Designing a minibinder against a bacterial ProQ/FinO domain-containing protein

Target sequence: MSNSSLKEQLEAAAFKLVGTSEKKKTILKKQKSAMLDYFQYGVELLKAHFPCCFKDPNEIQPLKVGIKQDLVKRLGGLEDVVINDKACMIKSLNYYVNTIAYHKRVLVGTARVDLDGNAVGMVTAEEALYAEQRRQHKQQSKVSA

Starting binder sequence: MTENEKMQEIAQDMMDTLSKIIDTLTSMAQREPKSAGEAIASLLLAINTAMNMKQKAFDMLEELVDEEARQ

Predicted starting complex, target first:
């Protein structure tokens, strides 16, 4: 029996929210930190495998509408990437597009890029307004005391 | 909303999530993929659906615990 398989089974069975409200918050905060680490790992994989598409925060470009379907198809054909990393990359796409750094780049008339870095479509006024609203909401939540 | 009502809502969301996963897997089994890559892509979509619902369940737990702490 492999150690990773047993560890995965124990970890899945061990998550149980018990104790006072403060203890429960601590457990959830630890799990949220682990989830963030998982998403950050997935973004590094996305940048490594699709460097013309996924960039560091100050170089981010808006992505093609519907790029998730393209990514899933492309990953289905990648034989040298294990299935768990493929799943991580797909989930981490959602994390990537929901950062403040990403929303700052969603400006009217900006070209969107596909997985190969080709320009495909443009950010509309409606899309830019939505991204601005999302960015302002996140900043207001961070400032409130 | 009472604790019982919140637990019922959570249980219903979990049932809805499981139904979506089952429907996705059933649809995949009924299709005849043309390649191993196409089959893997279909499985990745099902996995992503499950991961999204797990995230939603986590967010609901956070909200429930936060409300408990406010009492």

All structures and binding effects described here are inferred by computation, not observed in experiments.

1. Is I40L likely to harm binding? No, it is predicted to help greatly. In the binder's second helix, Leu40 rests against the target's Gly76 just as Ile40 does. Elsewhere, the binder gains contacts with target Glu8, Ala12 and Phe15, including a salt bridge from its Lys54 to Glu8, and loses contacts with Tyr38, Val72 and Leu75. Nothing at position 40 itself explains so large a gain. This candidate becomes the parent, the best design so far, on which further substitutions are made.

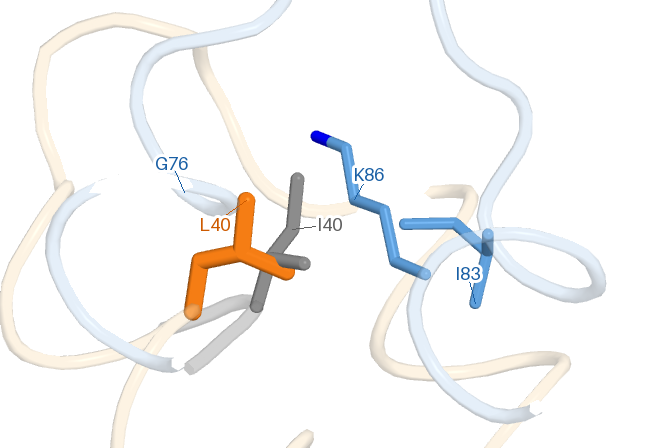
I40L beside target Gly76, Ile83 and Lys86, with the old side chain in gray, the new one in orange and target residues in blue. Here and below, any dashes link polar atoms that lie close in one sampled model; the text goes by what most predictions agree on, which may be fewer bonds.

2. Were the binder to carry L40D/F58I/E62A, how would it fare against the parent? Likely far worse, and no reliable bound arrangement emerges. In the parent, Phe58 lies against target Leu28, Gln31, Lys32 and Met35, while Glu62 forms a salt bridge with Lys32. Isoleucine offers less surface, alanine cannot pair with a charge, and Asp40 puts a charge where leucine meets target Gly76. Any of these could contribute.

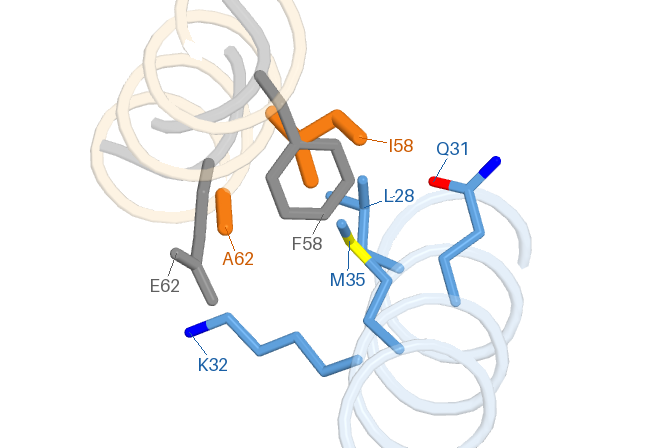
F58I and E62A with target Leu28, Gln31, Lys32 and Met35.

3. What impact does D13R/T26I/A69M have on binding strength? Predicted strength increases. In the first helix, Ile26 settles against target Ile83 and Asn84, which threonine only grazes. Near the end of the second helix, Met69 reaches target Ser21, Glu22 and Lys25, where alanine makes little contact. Binder position 13 has no lasting contact either way. Fuller packing by larger nonpolar side chains may explain the gain, though no substitution is tested alone. All three are carried forward.

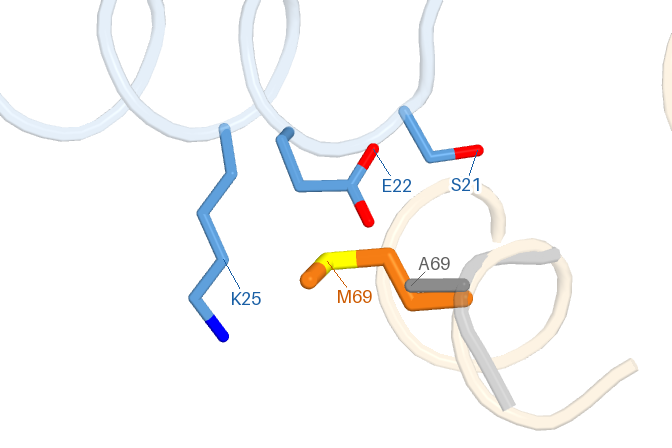
A69M with target Ser21, Glu22 and Lys25.

4. Could you say whether K34R/A41R/L61Q is likely to hurt the interaction? Yes, it likely hurts badly, leaving the binder's placement uncertain. The parent's Ala41 sits just within reach of target Val72, where arginine may be too bulky. Gln61 makes polar a side chain that touches target Phe15 and Leu28. Arg34 keeps the charge of the loop lysine beside target Glu79 and looks the mildest change, but the effects cannot be separated.

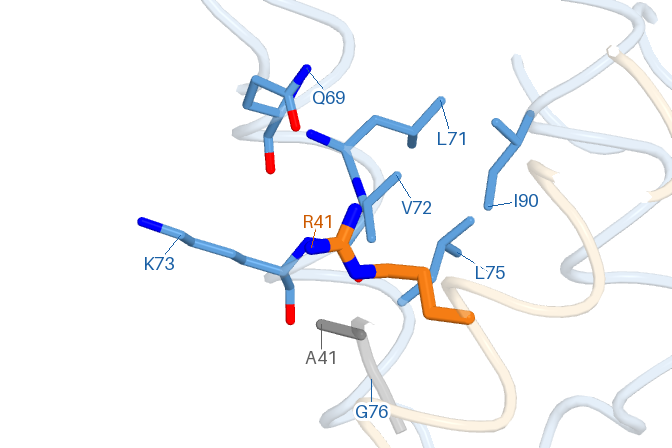
A41R laid onto the parent's pose, with target Gln69, Leu71, Val72, Lys73, Leu75, Gly76 and Ile90.

5. Should E32Q/L40I/Q55H be avoided? No, it is expected to boost binding. Gln55 only brushes target Met35, Phe39 and Lys91, whereas His55 packs against them and hydrogen-bonds to Lys91, as suits a flat ring with polar nitrogens. Binder loop position 32 stays clear of the target, and the restored Ile40 still meets target Gly76, so leucine is not essential there. Elsewhere, binder Leu44 regains target Leu75, while contacts with target Glu8, Phe15 and, through binder Leu45, Val72 fade. The histidine is a plausible but unproven source of the gain. This candidate is the new parent.

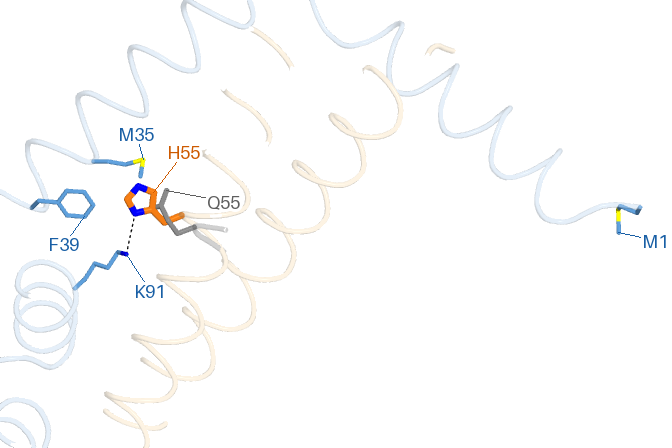
Q55H with target Met1, Met35, Phe39 and Lys91.

6. Is the effect of E5R/L44A/L45W on affinity positive, negative or null? It is computed to be strongly negative, without a dependable model of the complex. The parent's Leu44 nestles among target Leu75, Lys86 and Ile90, and alanine would probably leave a gap. Trp45 adds considerable bulk near target Lys68, Gln69 and Val72. Arg5 reverses a charge at a position that scarcely reaches target Phe15.

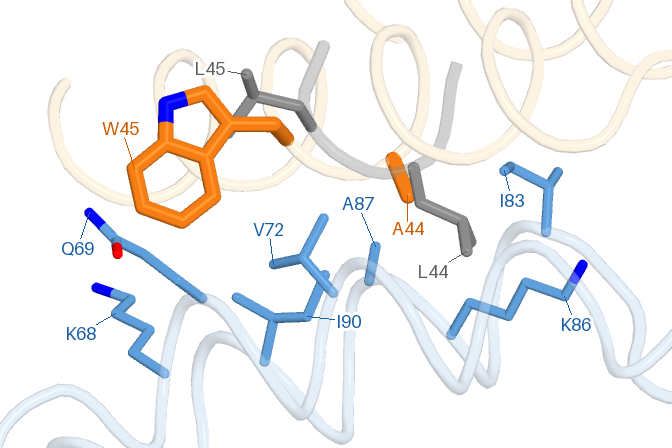
L44A and L45W with target Lys68, Gln69, Val72, Ile83, Lys86, Ala87 and Ile90.

7. Is N48F/F58L/E68S likely to be harmful to binding? Yes, likely very harmful, and the binder finds no convincing position. Phenylalanine cannot reproduce the hydrogen bond from Asn48 to target Lys68. Leu58 removes the ring lying along target Leu28 to Met35. Ser68 gives up the charge with which Glu68 pairs with target Lys24 while hydrogen-bonding to Ser21. The damage may come from any of these separate patches.

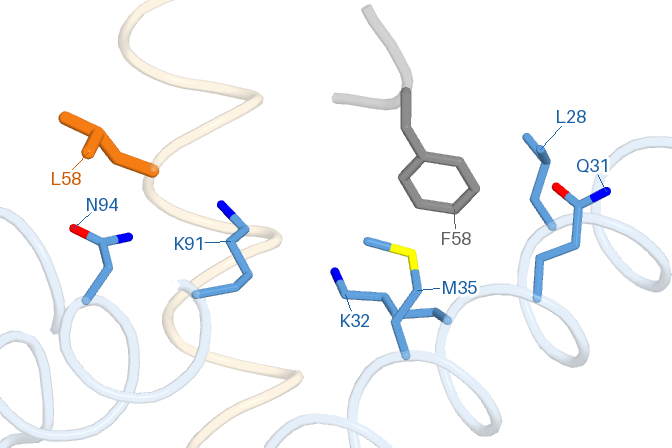
F58L laid onto the parent's pose, with target Leu28, Gln31, Lys32, Met35, Lys91 and Asn94.

8. Were the binder to carry K6H, how would it compare with the parent? Likely on par. Neither side chain at this position, early in the first helix, holds a contact with the target. Other binder residues pick up contacts with target Phe15 and Leu17, to no clear predicted benefit. The parent stays.

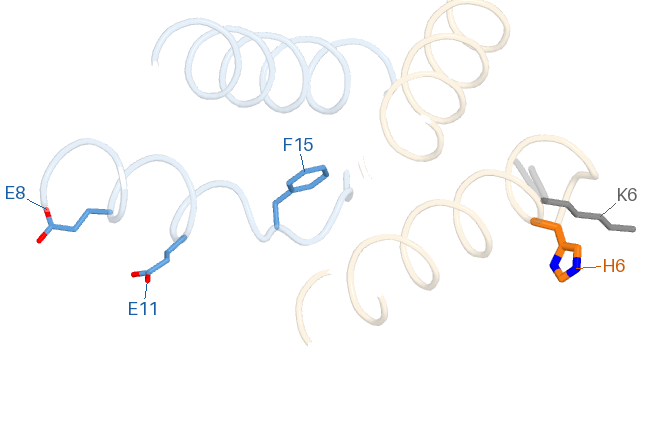
K6H with target Glu8, Glu11 and Phe15.

9. How does I26V/Q30E/H55E affect binding strength? Predicted strength is about unchanged. Val26 touches target Ile83 in place of Asn84, and Glu30 keeps glutamine's contact with Ile83. Glu55 trades histidine's packing and hydrogen bond for a salt bridge with target Lys91. Charge pairing may compensate for the lost packing, but the substitutions are not kept.

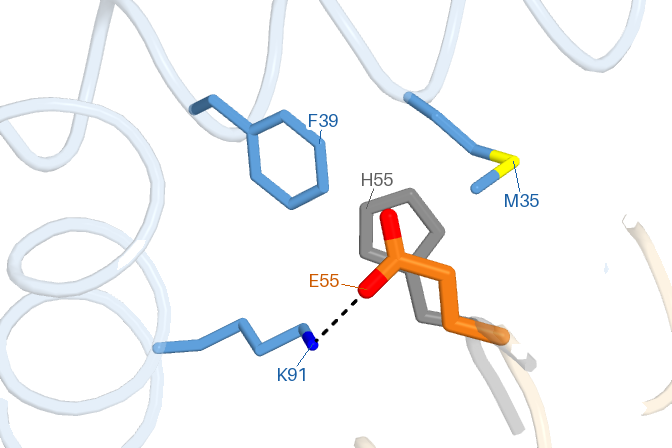
H55E with target Met35, Phe39 and Lys91.

10. Would A29W/K34R/I40F be likely to hurt the interaction? Yes, it is predicted to hurt greatly. Yet Trp29 adds target Lys86 to alanine's contact with Ile83, Arg34 gains a salt bridge with target Glu79, and Phe40 still meets target Gly76. Binder Ala41 loses target Val72 as Leu45 gains it, and His55 packs less against target Lys91. These contacts do not account for the drop, although two new aromatic rings might crowd this end of the interface.

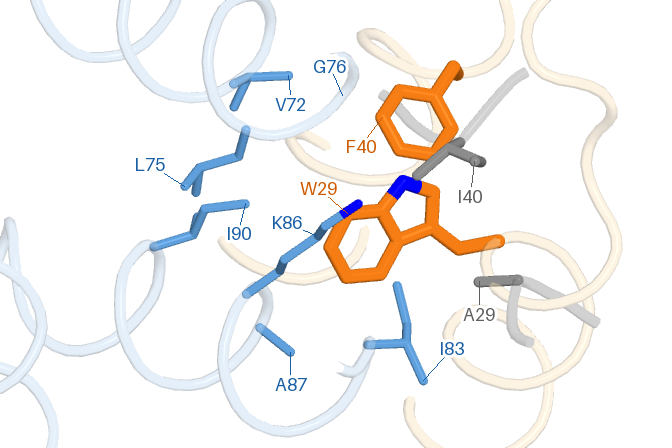
I40F and A29W with target Val72, Leu75, Gly76, Ile83, Lys86, Ala87 and Ile90.

11. Should L45V be avoided? Not necessarily, since it is predicted to be neutral. Leu45 only skims target Lys68, Gln69 and Val72, while the shorter valine packs against Val72. That contact apparently adds little, suggesting a position at the rim of the interface. The parent keeps its leucine.

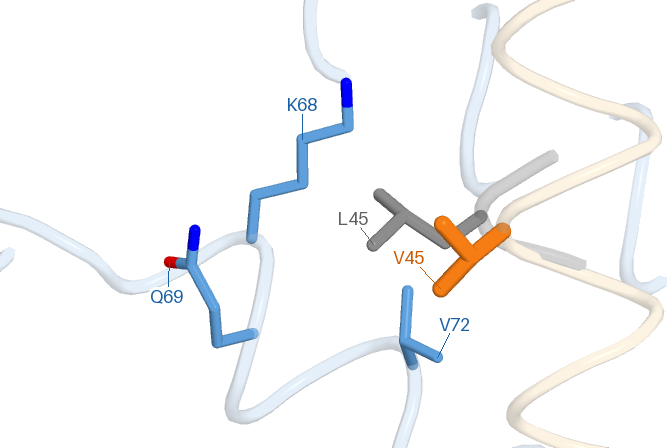
L45V with target Lys68, Gln69 and Val72.

12. Is the effect of A41S/L45P/F58Y on affinity positive, negative or null? Strongly negative in the prediction, which cannot place the binder with confidence. Proline lacks a backbone amide hydrogen and may disrupt the second helix at position 45. Ser41 brings a hydroxyl to nonpolar target Val72, and Tyr58 adds another to the ring bordered by target Leu28 and Met35. Proline is a natural suspect, but it is not tested alone.

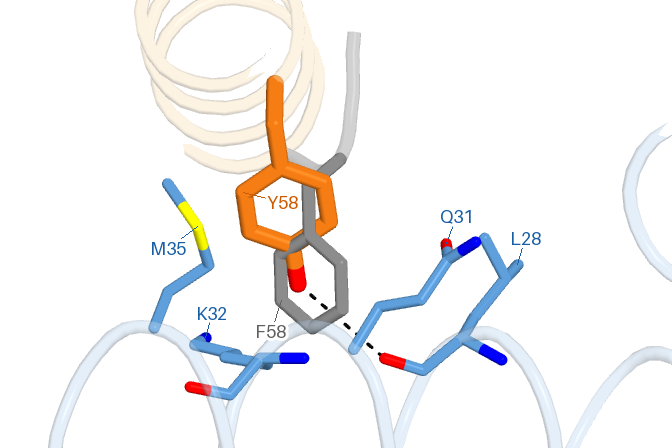
F58Y with target Leu28, Gln31, Lys32 and Met35.

13. Is A41G/M51R/E68Q likely to harm binding? Yes, likely severely, with no trustworthy bound pose. Gly41 removes the methyl group touching target Val72 and may loosen the helix. Arg51 puts a positive charge where methionine lies against target Lys91, inviting repulsion. Gln68 keeps glutamate's shape but cannot form its salt bridge with target Lys24.

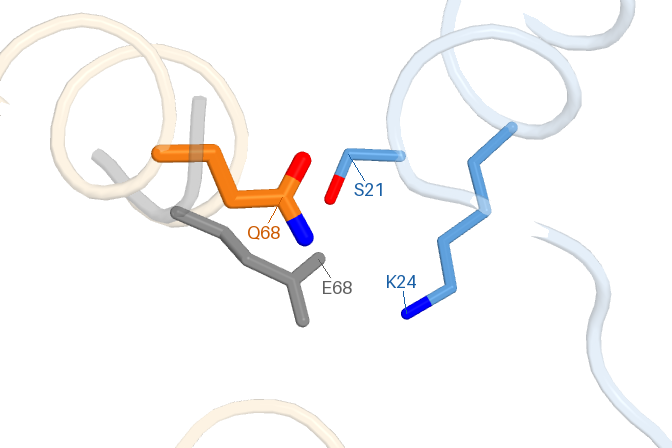
E68Q laid onto the parent's pose, with target Ser21 and Lys24.

14. Were the binder to carry L45H, how would it fare? Likely about as well as the parent, which is retained. His45 only grazes target Val72, much as leucine does. Tolerance of both valine and a polar ring suggests that this side chain contributes little.

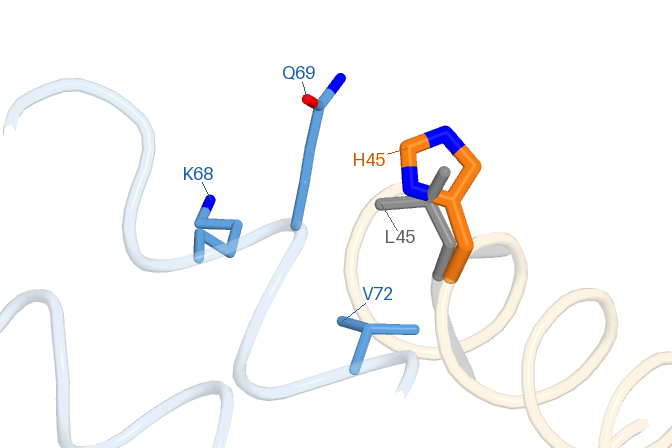
L45H with target Lys68, Gln69 and Val72.

15. What does E9S/K34N/V65T do to binding strength? Predicted strength is essentially unaffected. Ser9 loses a marginal contact with target Ala14, and Asn34 still touches target Glu79 without a positive charge. Thr65, similar in shape to valine, keeps target Leu28 but lets go of Lys24 and Lys25. These losses seem tolerable, and the parent is unchanged.

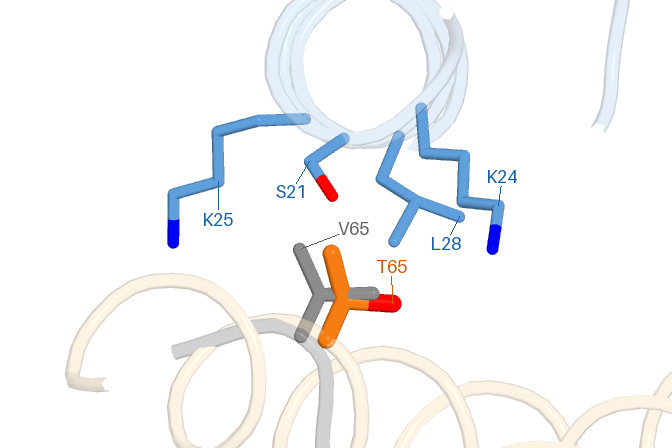
V65T with target Ser21, Lys24, Lys25 and Leu28.

16. Could you say whether N48D/H55E/M69A is likely to hurt the interaction? No, it probably stays about the same. Asp48 turns the hydrogen bond with target Lys68 into a salt bridge, keeps Ile90 and hydrogen-bonds to the backbone of Lys91. Glu55 pairs with target Lys91 and retains Met35 but loses Phe39. Ala69 largely withdraws from target Ser21 and Lys25. The new charge pairs may offset the reduced packing, and the parent stands.

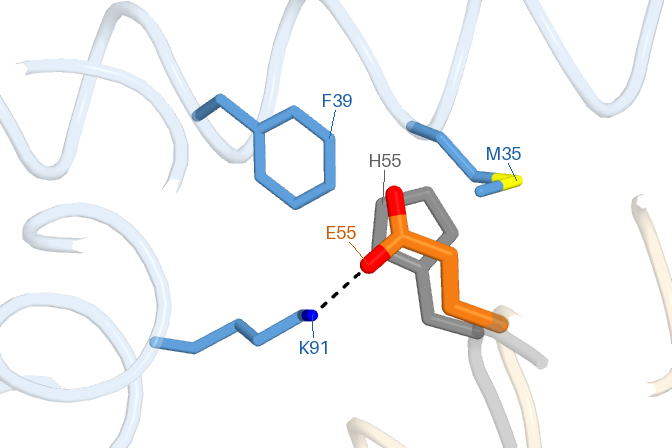
H55E with target Met35, Phe39 and Lys91.

The best design overall is candidate 5, predicted to bind far better than the start, with a confidently modelled interface. It carries D13R/T26I/E32Q/Q55H/A69M, and position 40 is back to isoleucine.

Final binder sequence: MTENEKMQEIAQRMMDTLSKIIDTLISMAQRQPKSAGEAIASLLLAINTAMNMKHKAFDMLEELVDEEMRQ

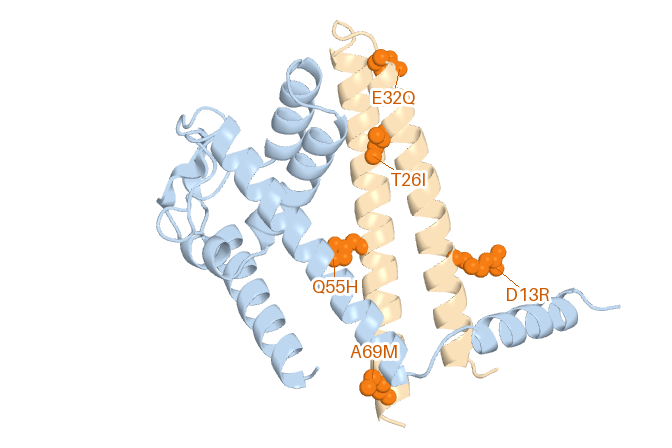
The whole final complex, with the target in pale blue, the binder in pale orange and side chains that differ from the start as orange spheres.

The predictions favor a binder whose second helix lays nonpolar side chains along the target: isoleucine or leucine at 40 against Gly76, a small Ala41 against Val72, Leu44 among Leu75, Lys86 and Ile90, Met51 along Lys91, and Phe58 and Leu61 around Leu28. The target's lysines suit polar or acidic partners: asparagine or aspartate at binder position 48 for Lys68, histidine or glutamate at 55 for Lys91, Glu62 for Lys32 and Glu68 for Lys24. Binder Ile26 and Met69 add packing that accompanies a predicted gain, though both can be shortened in neutral combinations. Binder positions 6 and 45 tolerate some variation.

The predictions argue against replacing binder Ala41, Leu44, Phe58 or Glu68, placing charge at 40 or arginine at 51, adding large rings at 29, 40, 45 or 48, and putting proline in the helix. Each of these warnings comes from combined substitutions, so the share of any single change remains uncertain.